Reading a minibinder's interface with a GreA/GreB-family protein

The starting design is a helical minibinder of 71 residues, set against a GreA/GreB transcription elongation factor C-terminal domain-containing protein from Cytophagales.

Target sequence: MTNRIISKLDYQRLKKRIEQAKINARVSPTQLMKLVRGVDGATLLDPVKIPSDVVTMNSVVSLEYIDMDKHLDICLVYPEEADGARNRISIFAPLATALLGCQRGTVANLTTPFGSINIRINQILYQPEAAGDFSR

Starting design: EEFLLRMAAAFSMMPEISEEEIKEMAKEVRKIFKEGKKNGESEEEIFKKILKAFPEYSEELKEYYNKFNKQ

Folding the sequences together gives this model.
């Protein structure tokens, strides 16, 4: 069981989108429940207490796709802000759900019908909490 | 195979696919891949066939897959 760290502010904002997603049938119920379980099991901290090496909403993270020797930078965003061309990945996507609340160095394993991929959180390039940005 | 891993990576960035639907897509993708390799098709040719098989996702899949395509 992976213990995640999520800010109380992100938690409130996520709850709103999770409730909306339950009504809107555009999100896989199975994927939605993975996010819900991760959030419900998380340690909730005030934003100022979030460690700087934790992935939060609107963080920009450097990823290493270990099995493909590929690196990619992404930003975890709420669904209305998703933009694949700018690597702004919806929290409802399996990738973002797996990363939220994890610390730098964590290796996330995503199992799909196409195979399993292993993704290391290499760096957190921007974290709103560490930058003092609490407007989101 | 690395092609299938790139497909896995691409799909992991997409929020709107049910577990049943992605299982069926993976089955079809593997079929197209096996036949394409048997016929000597390039990965590009194989990927184009996959896009045609799933027109609802083709624009989004193309965008995410291309992030992992070095060839």

The binder's first helix lies across a largely hydrophobic surface that includes the target's Tyr65, Met68, Leu95 and Ile117. Its second helix meets the target's Pro113–Phe114 loop, and its fourth runs past the target's Lys70, Leu72 and Gly84. All structures and binding effects here come from computation, not experiment. Each round is compared with the parent sequence, the best design so far.

Q: Do E16D and S18T bring about stronger binding than that of the parent sequence?

A: No, predicted binding matches the parent, which stays. Both loop positions previously just grazed the target. Asp16 now makes a backbone hydrogen bond to the target's Arg26, and Thr18 rests against the same residue, but these additions bring no net gain.

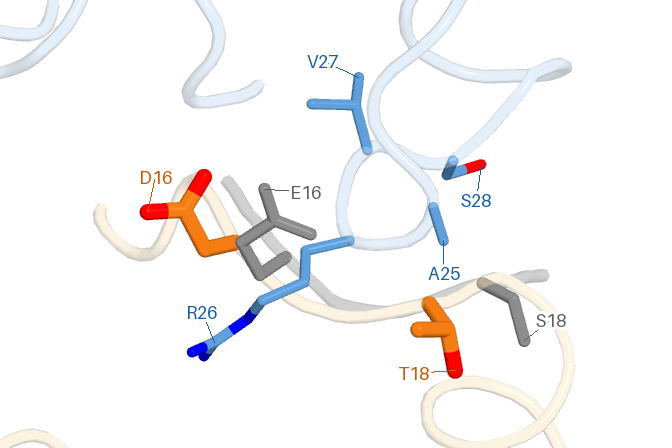
E16D and S18T beside the target's Arg26 and Ser28, with old side chains gray, new ones orange and target residues blue. Each close-up shows one of several predicted models, with close polar atoms joined by dashes; the description keeps to bonds found in a majority of the models.

Q: Would S12L and E16D strengthen how the binder grips the target?

A: No, modelled binding stays roughly where it was, and the parent is kept. In helix 1, Leu12 preserves serine's backbone hydrogen bond with the target's Leu95 and also reaches its Leu110 and Thr112. Asp16 remains peripheral. The extra hydrophobic contact shows no clear benefit.

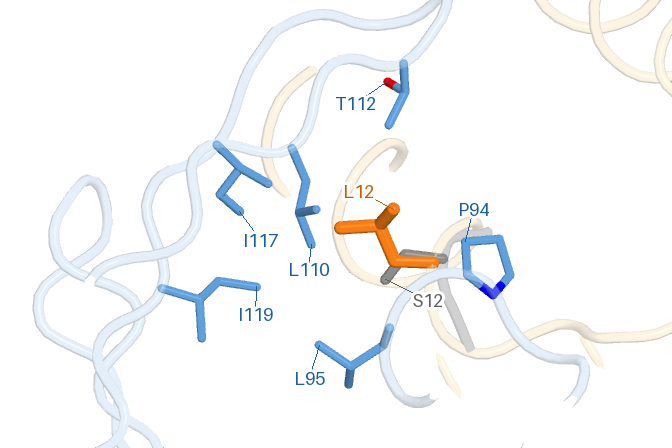
S12L near the target's Leu95, Leu110 and Thr112.

Q: What would you predict for target engagement with L4F and R6K?

A: Probably stronger engagement, so this becomes the parent sequence. Like the residues they replace in helix 1, Phe4 only brushes the target's Phe114 and Lys6 its Met68. The binder's Leu5 picks up the target's Asp67, but the contacts do little to explain the gain.

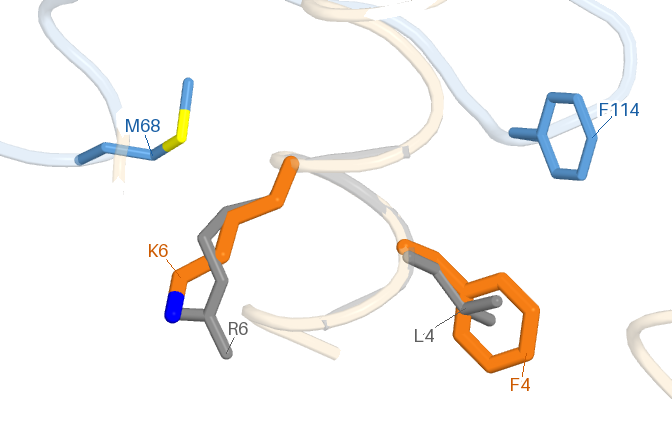
L4F and R6K with the target's Met68 and Phe114.

Q: Do A9Y and M14Q give stronger binding than the new parent?

A: No, predicted binding weakens sharply, and both are discarded. Ala9 sat against the target's Tyr65, and tyrosine extends to its Met68, Ile117 and Ile119. Gln14, in the following loop, stays marginal. The bulky ring may crowd helix 1, or losing methionine may unsettle the loop.

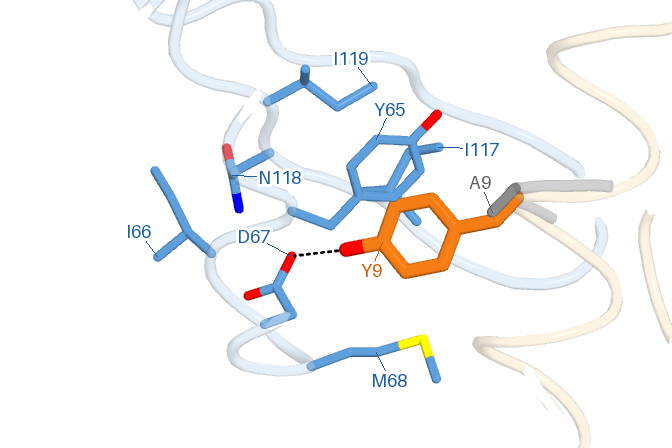
A9Y among the target's Tyr65, Met68, Ile117 and Ile119.

Q: Would S12A and I22A tighten the grip?

A: No, the computed grip is about the same, so the parent stands. Ala12 keeps the backbone bond to the target's Leu95 and also nestles against it. That bond needs no particular side chain, which may explain this position's tolerance. In helix 2, Ala22 retains the target's Pro113 but gives up Phe114, which the binder's Ala8 and Met25 now touch, perhaps compensating.

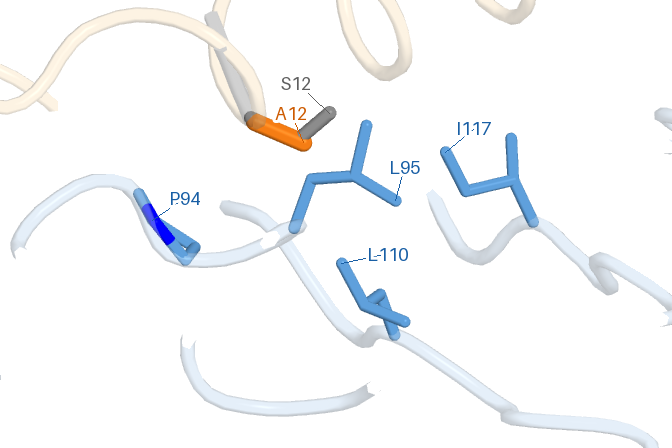
S12A beside the target's Pro94 and Leu95.

Q: How do you expect S18T and K70N to affect engagement?

A: Probably no change, and neither is adopted. Thr18 skims the target's Ala25 and Arg26, while the binder's residue 70, at the end of helix 4, hardly meets the target's Lys70 before or after. Both seem too peripheral for these swaps to matter.

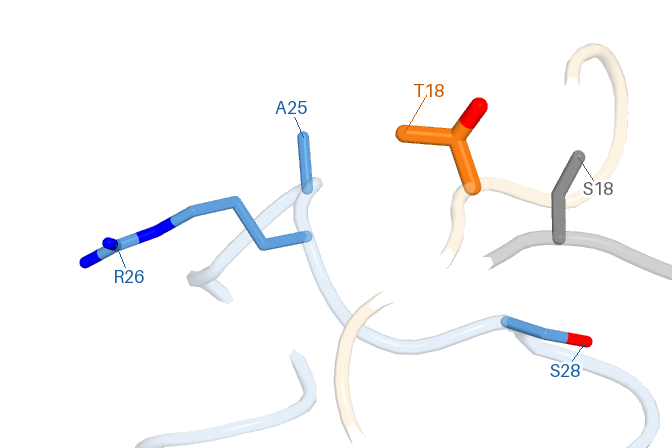
S18T near the target's Ala25, Arg26 and Ser28.

Q: Do M14R and K70R produce stronger binding than the parent?

A: No, predicted binding is far weaker, and the pair is dropped. Both positions still make only glancing contact, but the binder's Pro15 loses the target's Phe92 and Ala93. This is the second large setback involving Met14, suggesting that it helps shape the loop, though it has not been changed alone.

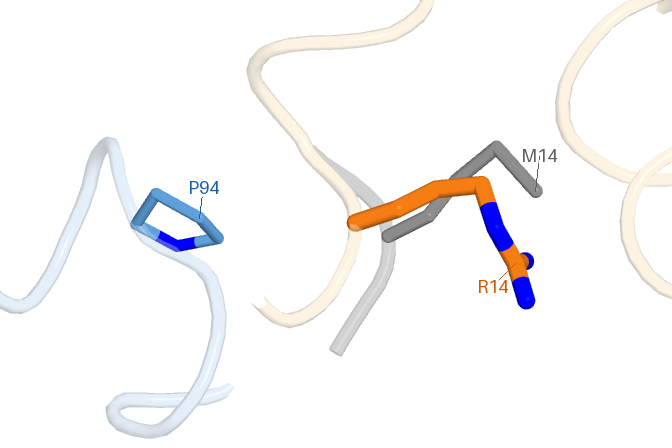
M14R next to the target's Pro94.

Q: Would E63L and F68L strengthen the binder's hold?

A: Yes, they strengthen modelled binding, and both enter the parent sequence. In helix 4, Leu63 stays against the target's Gly84 and Ala85, giving up glutamate's hydrogen bond. Leu68 keeps the target's Tyr65 and Lys70, leaves Met68 and adds a backbone hydrogen bond to Lys70. The binder's Glu2 now touches that Met68 and forms a salt bridge with that Lys70. The smaller leucine may let the helices settle closer, but the credit belongs to the pair.

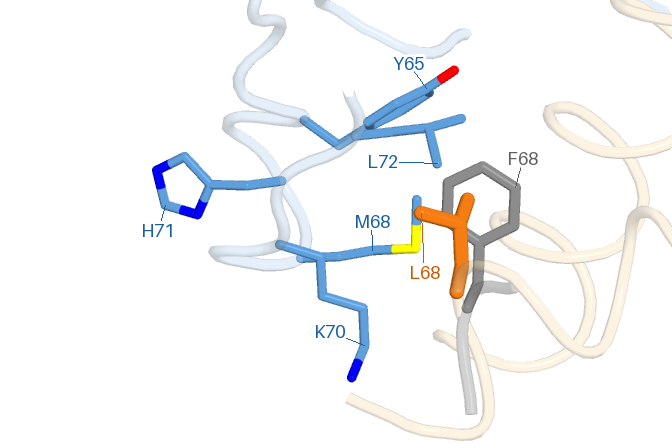
F68L among the target's Tyr65, Met68, Lys70 and Leu72.

Q: What is the likely consequence of F4M and Q71N for engagement?

A: Probably weaker engagement, so the parent holds. Met4 makes fuller contact with the target's Phe114 than phenylalanine did. However, the binder's terminal Gln71 lay against the target's Lys70 and His71 and hydrogen-bonded to the latter's backbone. Asparagine, one carbon shorter, loses that bond, and the binder's Glu2 loses its salt bridge.

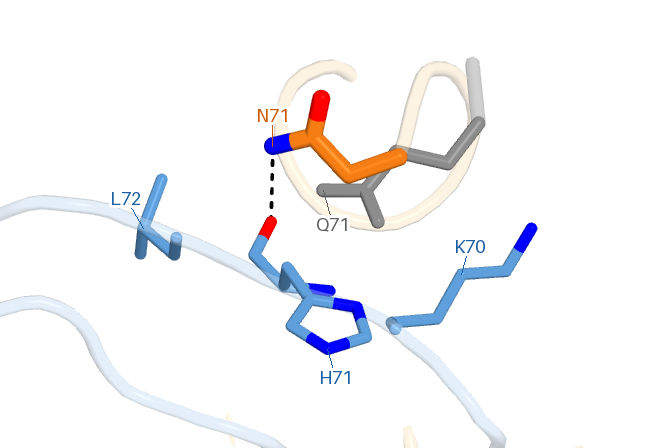
Q71N beside the target's Lys70 and His71.

Q: Do V29W and Y64D bring stronger binding than the parent offers?

A: No, computed binding drops steeply, and neither is kept. In helix 2, Trp29 retains valine's contact with the target's Phe114 and adds packing and a hydrogen bond at Pro113. In helix 4, Tyr64 covered the target's Gly84 and Ile89, whereas aspartate makes no lasting contact. A short, charged side chain is plausibly a poor cover for that nonpolar patch.

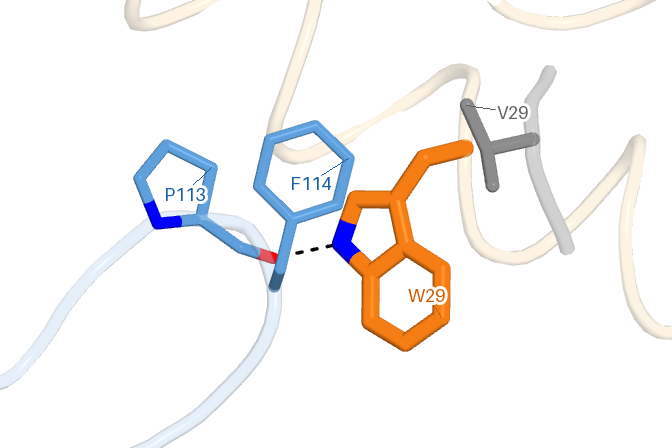
V29W by the target's Pro113 and Phe114.

Q: Would M25A and Q71N improve the grip?

A: No, they weaken the predicted grip and are set aside. Position 25 in helix 2 has little contact with the target either way. Asn71 again loses the bond to the target's His71, and the binder's Glu2 and Leu68 lose their bonds to its Lys70. The repeat suggests that glutamine's reach helps secure this end.

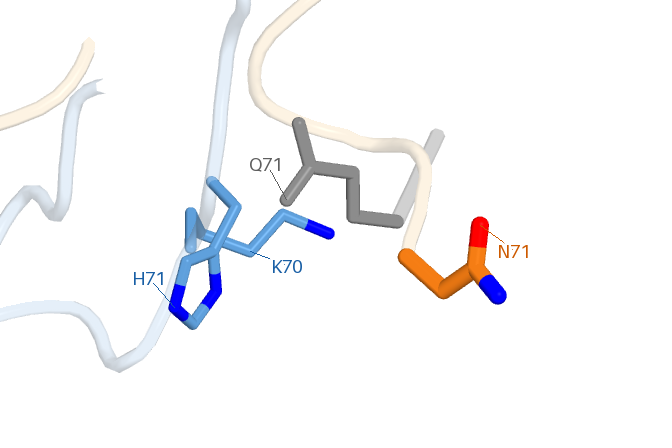
Q71N with the target's Lys70 and His71.

Q: What do you predict F11D and P15W do to engagement?

A: Probably much weaker engagement, and the parent remains. The variant cannot be placed reliably on the target, so its contacts are unknown. The binder's Phe11 leaned on the target's Phe114, and Pro15 fitted against its Ser90, Phe92 and Ala93. Putting a charge at an aromatic contact or replacing a compact, rigid loop residue with tryptophan could each be disruptive.

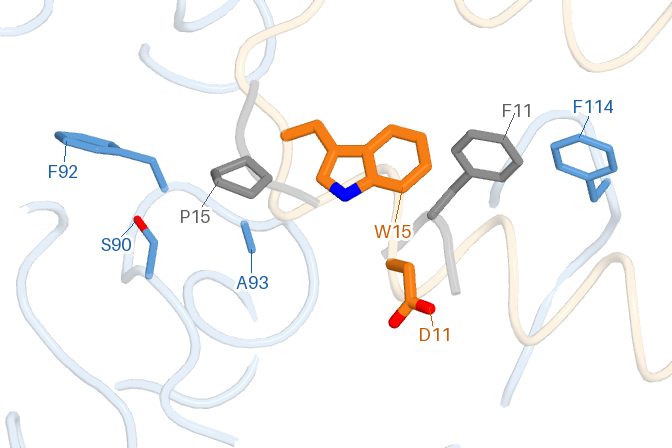
F11D and P15W, laid onto the parent's pose, near the target's Phe92, Ala93 and Phe114.

Q: Do L5G and A26V yield stronger binding than the parent?

A: No, modelled binding weakens, and both are left behind. Leu5 packed against the target's Met68 and Ile117, which glycine scarcely reaches, and glycine also tends to loosen helices. Val26 keeps alanine's contacts with the target's Pro113 and Phe114, but the binder's Met7 and Phe11 lose Phe114, suggesting that helix 1 has shifted.

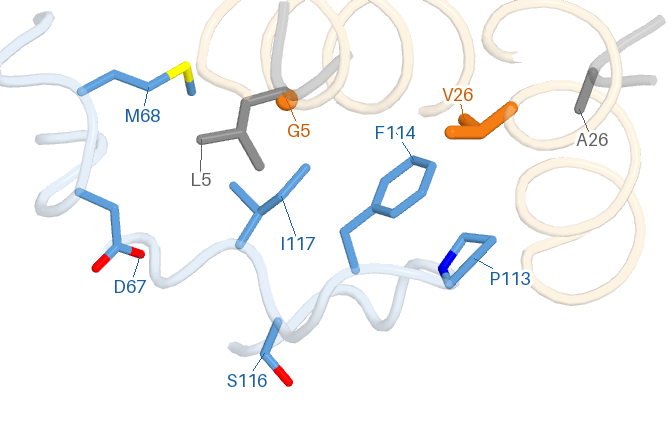
L5G and A26V with the target's Met68, Ile117, Pro113 and Phe114.

Q: Would L5Y and E19G firm up the binder's hold?

A: No, the predicted hold weakens, so the parent is unchanged. Tyr5 touches the target's Asp67 and Met68 but loses Ile117, as does the binder's Ala8. Glu19 had little contact to lose, though glycine could destabilize helix 2. Leucine seems to fit position 5 better than either a ring or no side chain.

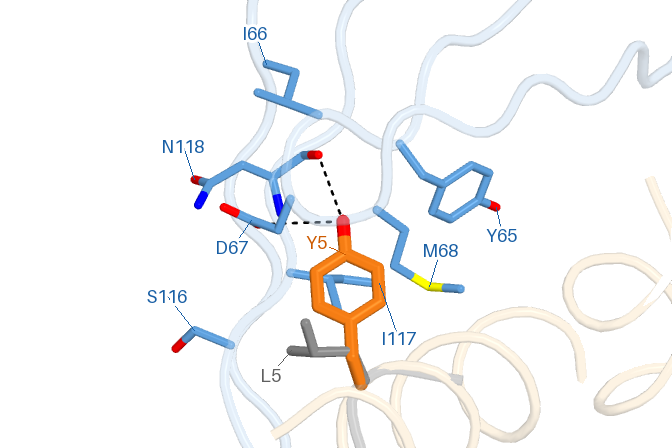
L5Y near the target's Asp67, Met68 and Ile117.

Q: How should K67I and L68Y affect target engagement?

A: Engagement is expected to be far weaker, and neither carries forward. Lys67 hydrogen-bonded to the target's Asn87 and Gly84 backbone, while isoleucine keeps only the packing against its Leu72. Tyr68 gains a hydrogen bond to the target's Tyr65 but loses its Lys70. The new bond apparently cannot offset the losses along helix 4.

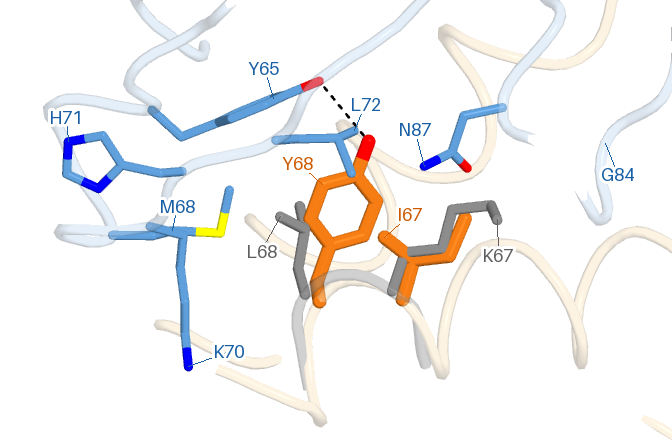
K67I and L68Y with the target's Tyr65, Lys70, Leu72, Gly84 and Asn87.

Q: Do E2K and A8Q make for stronger binding than the parent?

A: No, computed binding weakens, and the pair is dropped. Reversing the charge at position 2 removes the salt bridge and may repel the target's Lys70. Gln8 keeps alanine's contacts with the target's Thr112 and Ile117 and adds a hydrogen bond to Thr112, without rescuing the pair.

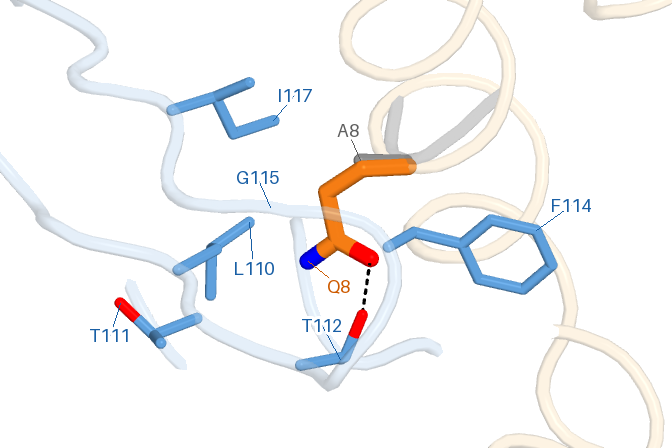
A8Q beside the target's Thr112 and Ile117.

Q: Would A26L and K67L strengthen the grip?

A: No, the modelled grip weakens greatly, and the parent stays. Leu26 trades the target's Pro113 and Phe114 for Thr112. Leu67 touches the target's Asn87 but, like isoleucine, has no amino group to make lysine's hydrogen bonds, a likely contributor to both setbacks.

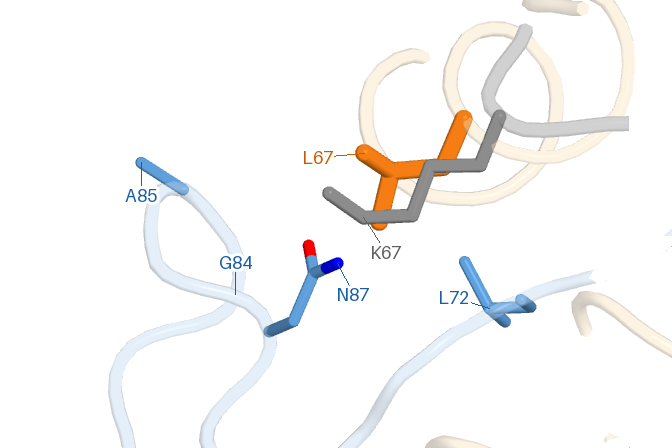
K67L near the target's Leu72, Gly84 and Asn87.

Q: What would you forecast for engagement with L63Y and Q71Y?

A: Probably far weaker engagement, so neither is retained. Tyr63 keeps the target's Gly84 and Ala85 and hydrogen-bonds to the Ala85 backbone. Tyr71, however, loses the target's His71, and the binder's Glu2 and Leu68 lose contacts with its Lys70. This again points to the value of glutamine, though Tyr63 may share the blame.

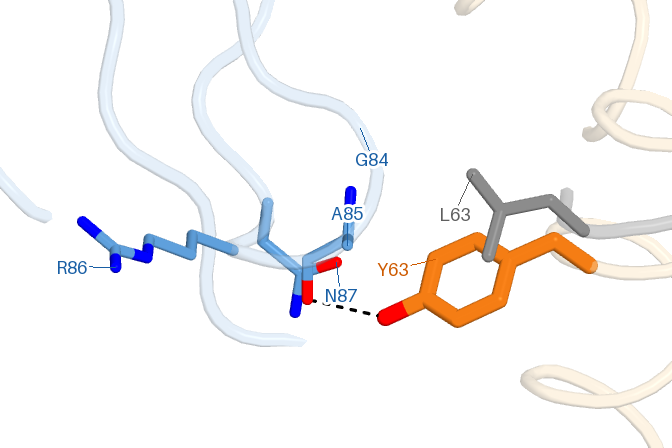
L63Y beside the target's Gly84 and Ala85.

Q: Do A8K and A26L bring about stronger binding than the parent?

A: No, predicted binding falls sharply, and both are discarded. Lys8 keeps the target's Ile117 but swaps Thr112 for Phe114, placing a charge beside hydrophobic residues. Leu26 loses the target's Pro113. Every enlargement of either alanine has accompanied a setback, suggesting tight spaces, although each came with another mutation.

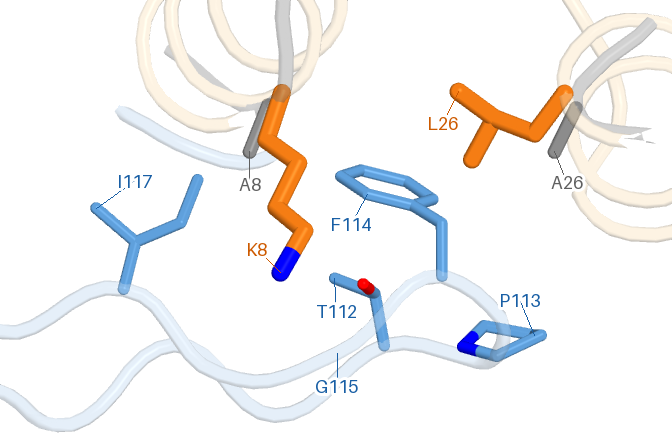
A8K and A26L around the target's Thr112, Pro113, Phe114 and Ile117.

The best design overall comes from round 8. It carries L4F, R6K, E63L and F68L, and is predicted to bind more strongly than the start, with a confidently modelled interface.

Final design: EEFFLKMAAAFSMMPEISEEEIKEMAKEVRKIFKEGKKNGESEEEIFKKILKAFPEYSEELKLYYNKLNKQ

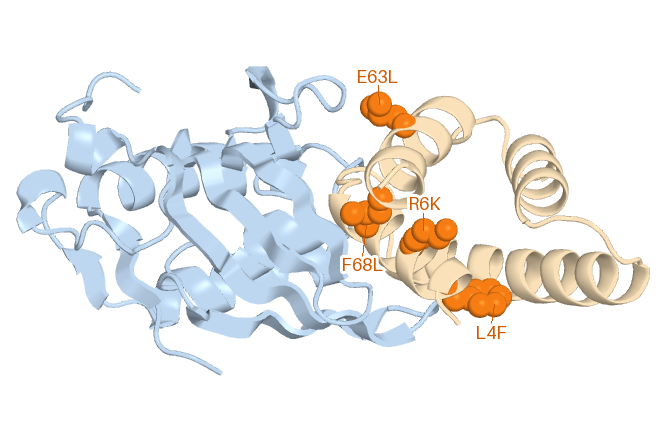
The final complex, with the target pale blue, the binder pale orange and side chains that differ from the start shown as orange spheres.

So what does this target want? Mutations came in pairs, so single-position lessons are inferences, but the predictions favor closely fitted hydrophobic contacts. On the binder, that means Leu5 against the target's Met68 and Ile117, Phe11 against its Phe114, Pro15 by its Phe92 and Ala93, and Tyr64 over its Ile89. They favor small alanines at binder positions 8, 9 and 26, leucines at 63 and 68, and keeping Met14.

Around helix 4, the predictions favor polar groups with the right reach: the binder's Lys67 for the target's Gly84 and Asn87, its Gln71 for the target's His71 backbone, and its Glu2 opposite the target's Lys70. Binder positions 12, 16 and 18 tolerate the changes tried. The predictions argue against enlarging those alanines, putting charges on the hydrophobic contacts, introducing glycine into the helices, or giving up the hydrogen bonds of the binder's Lys67 and Gln71.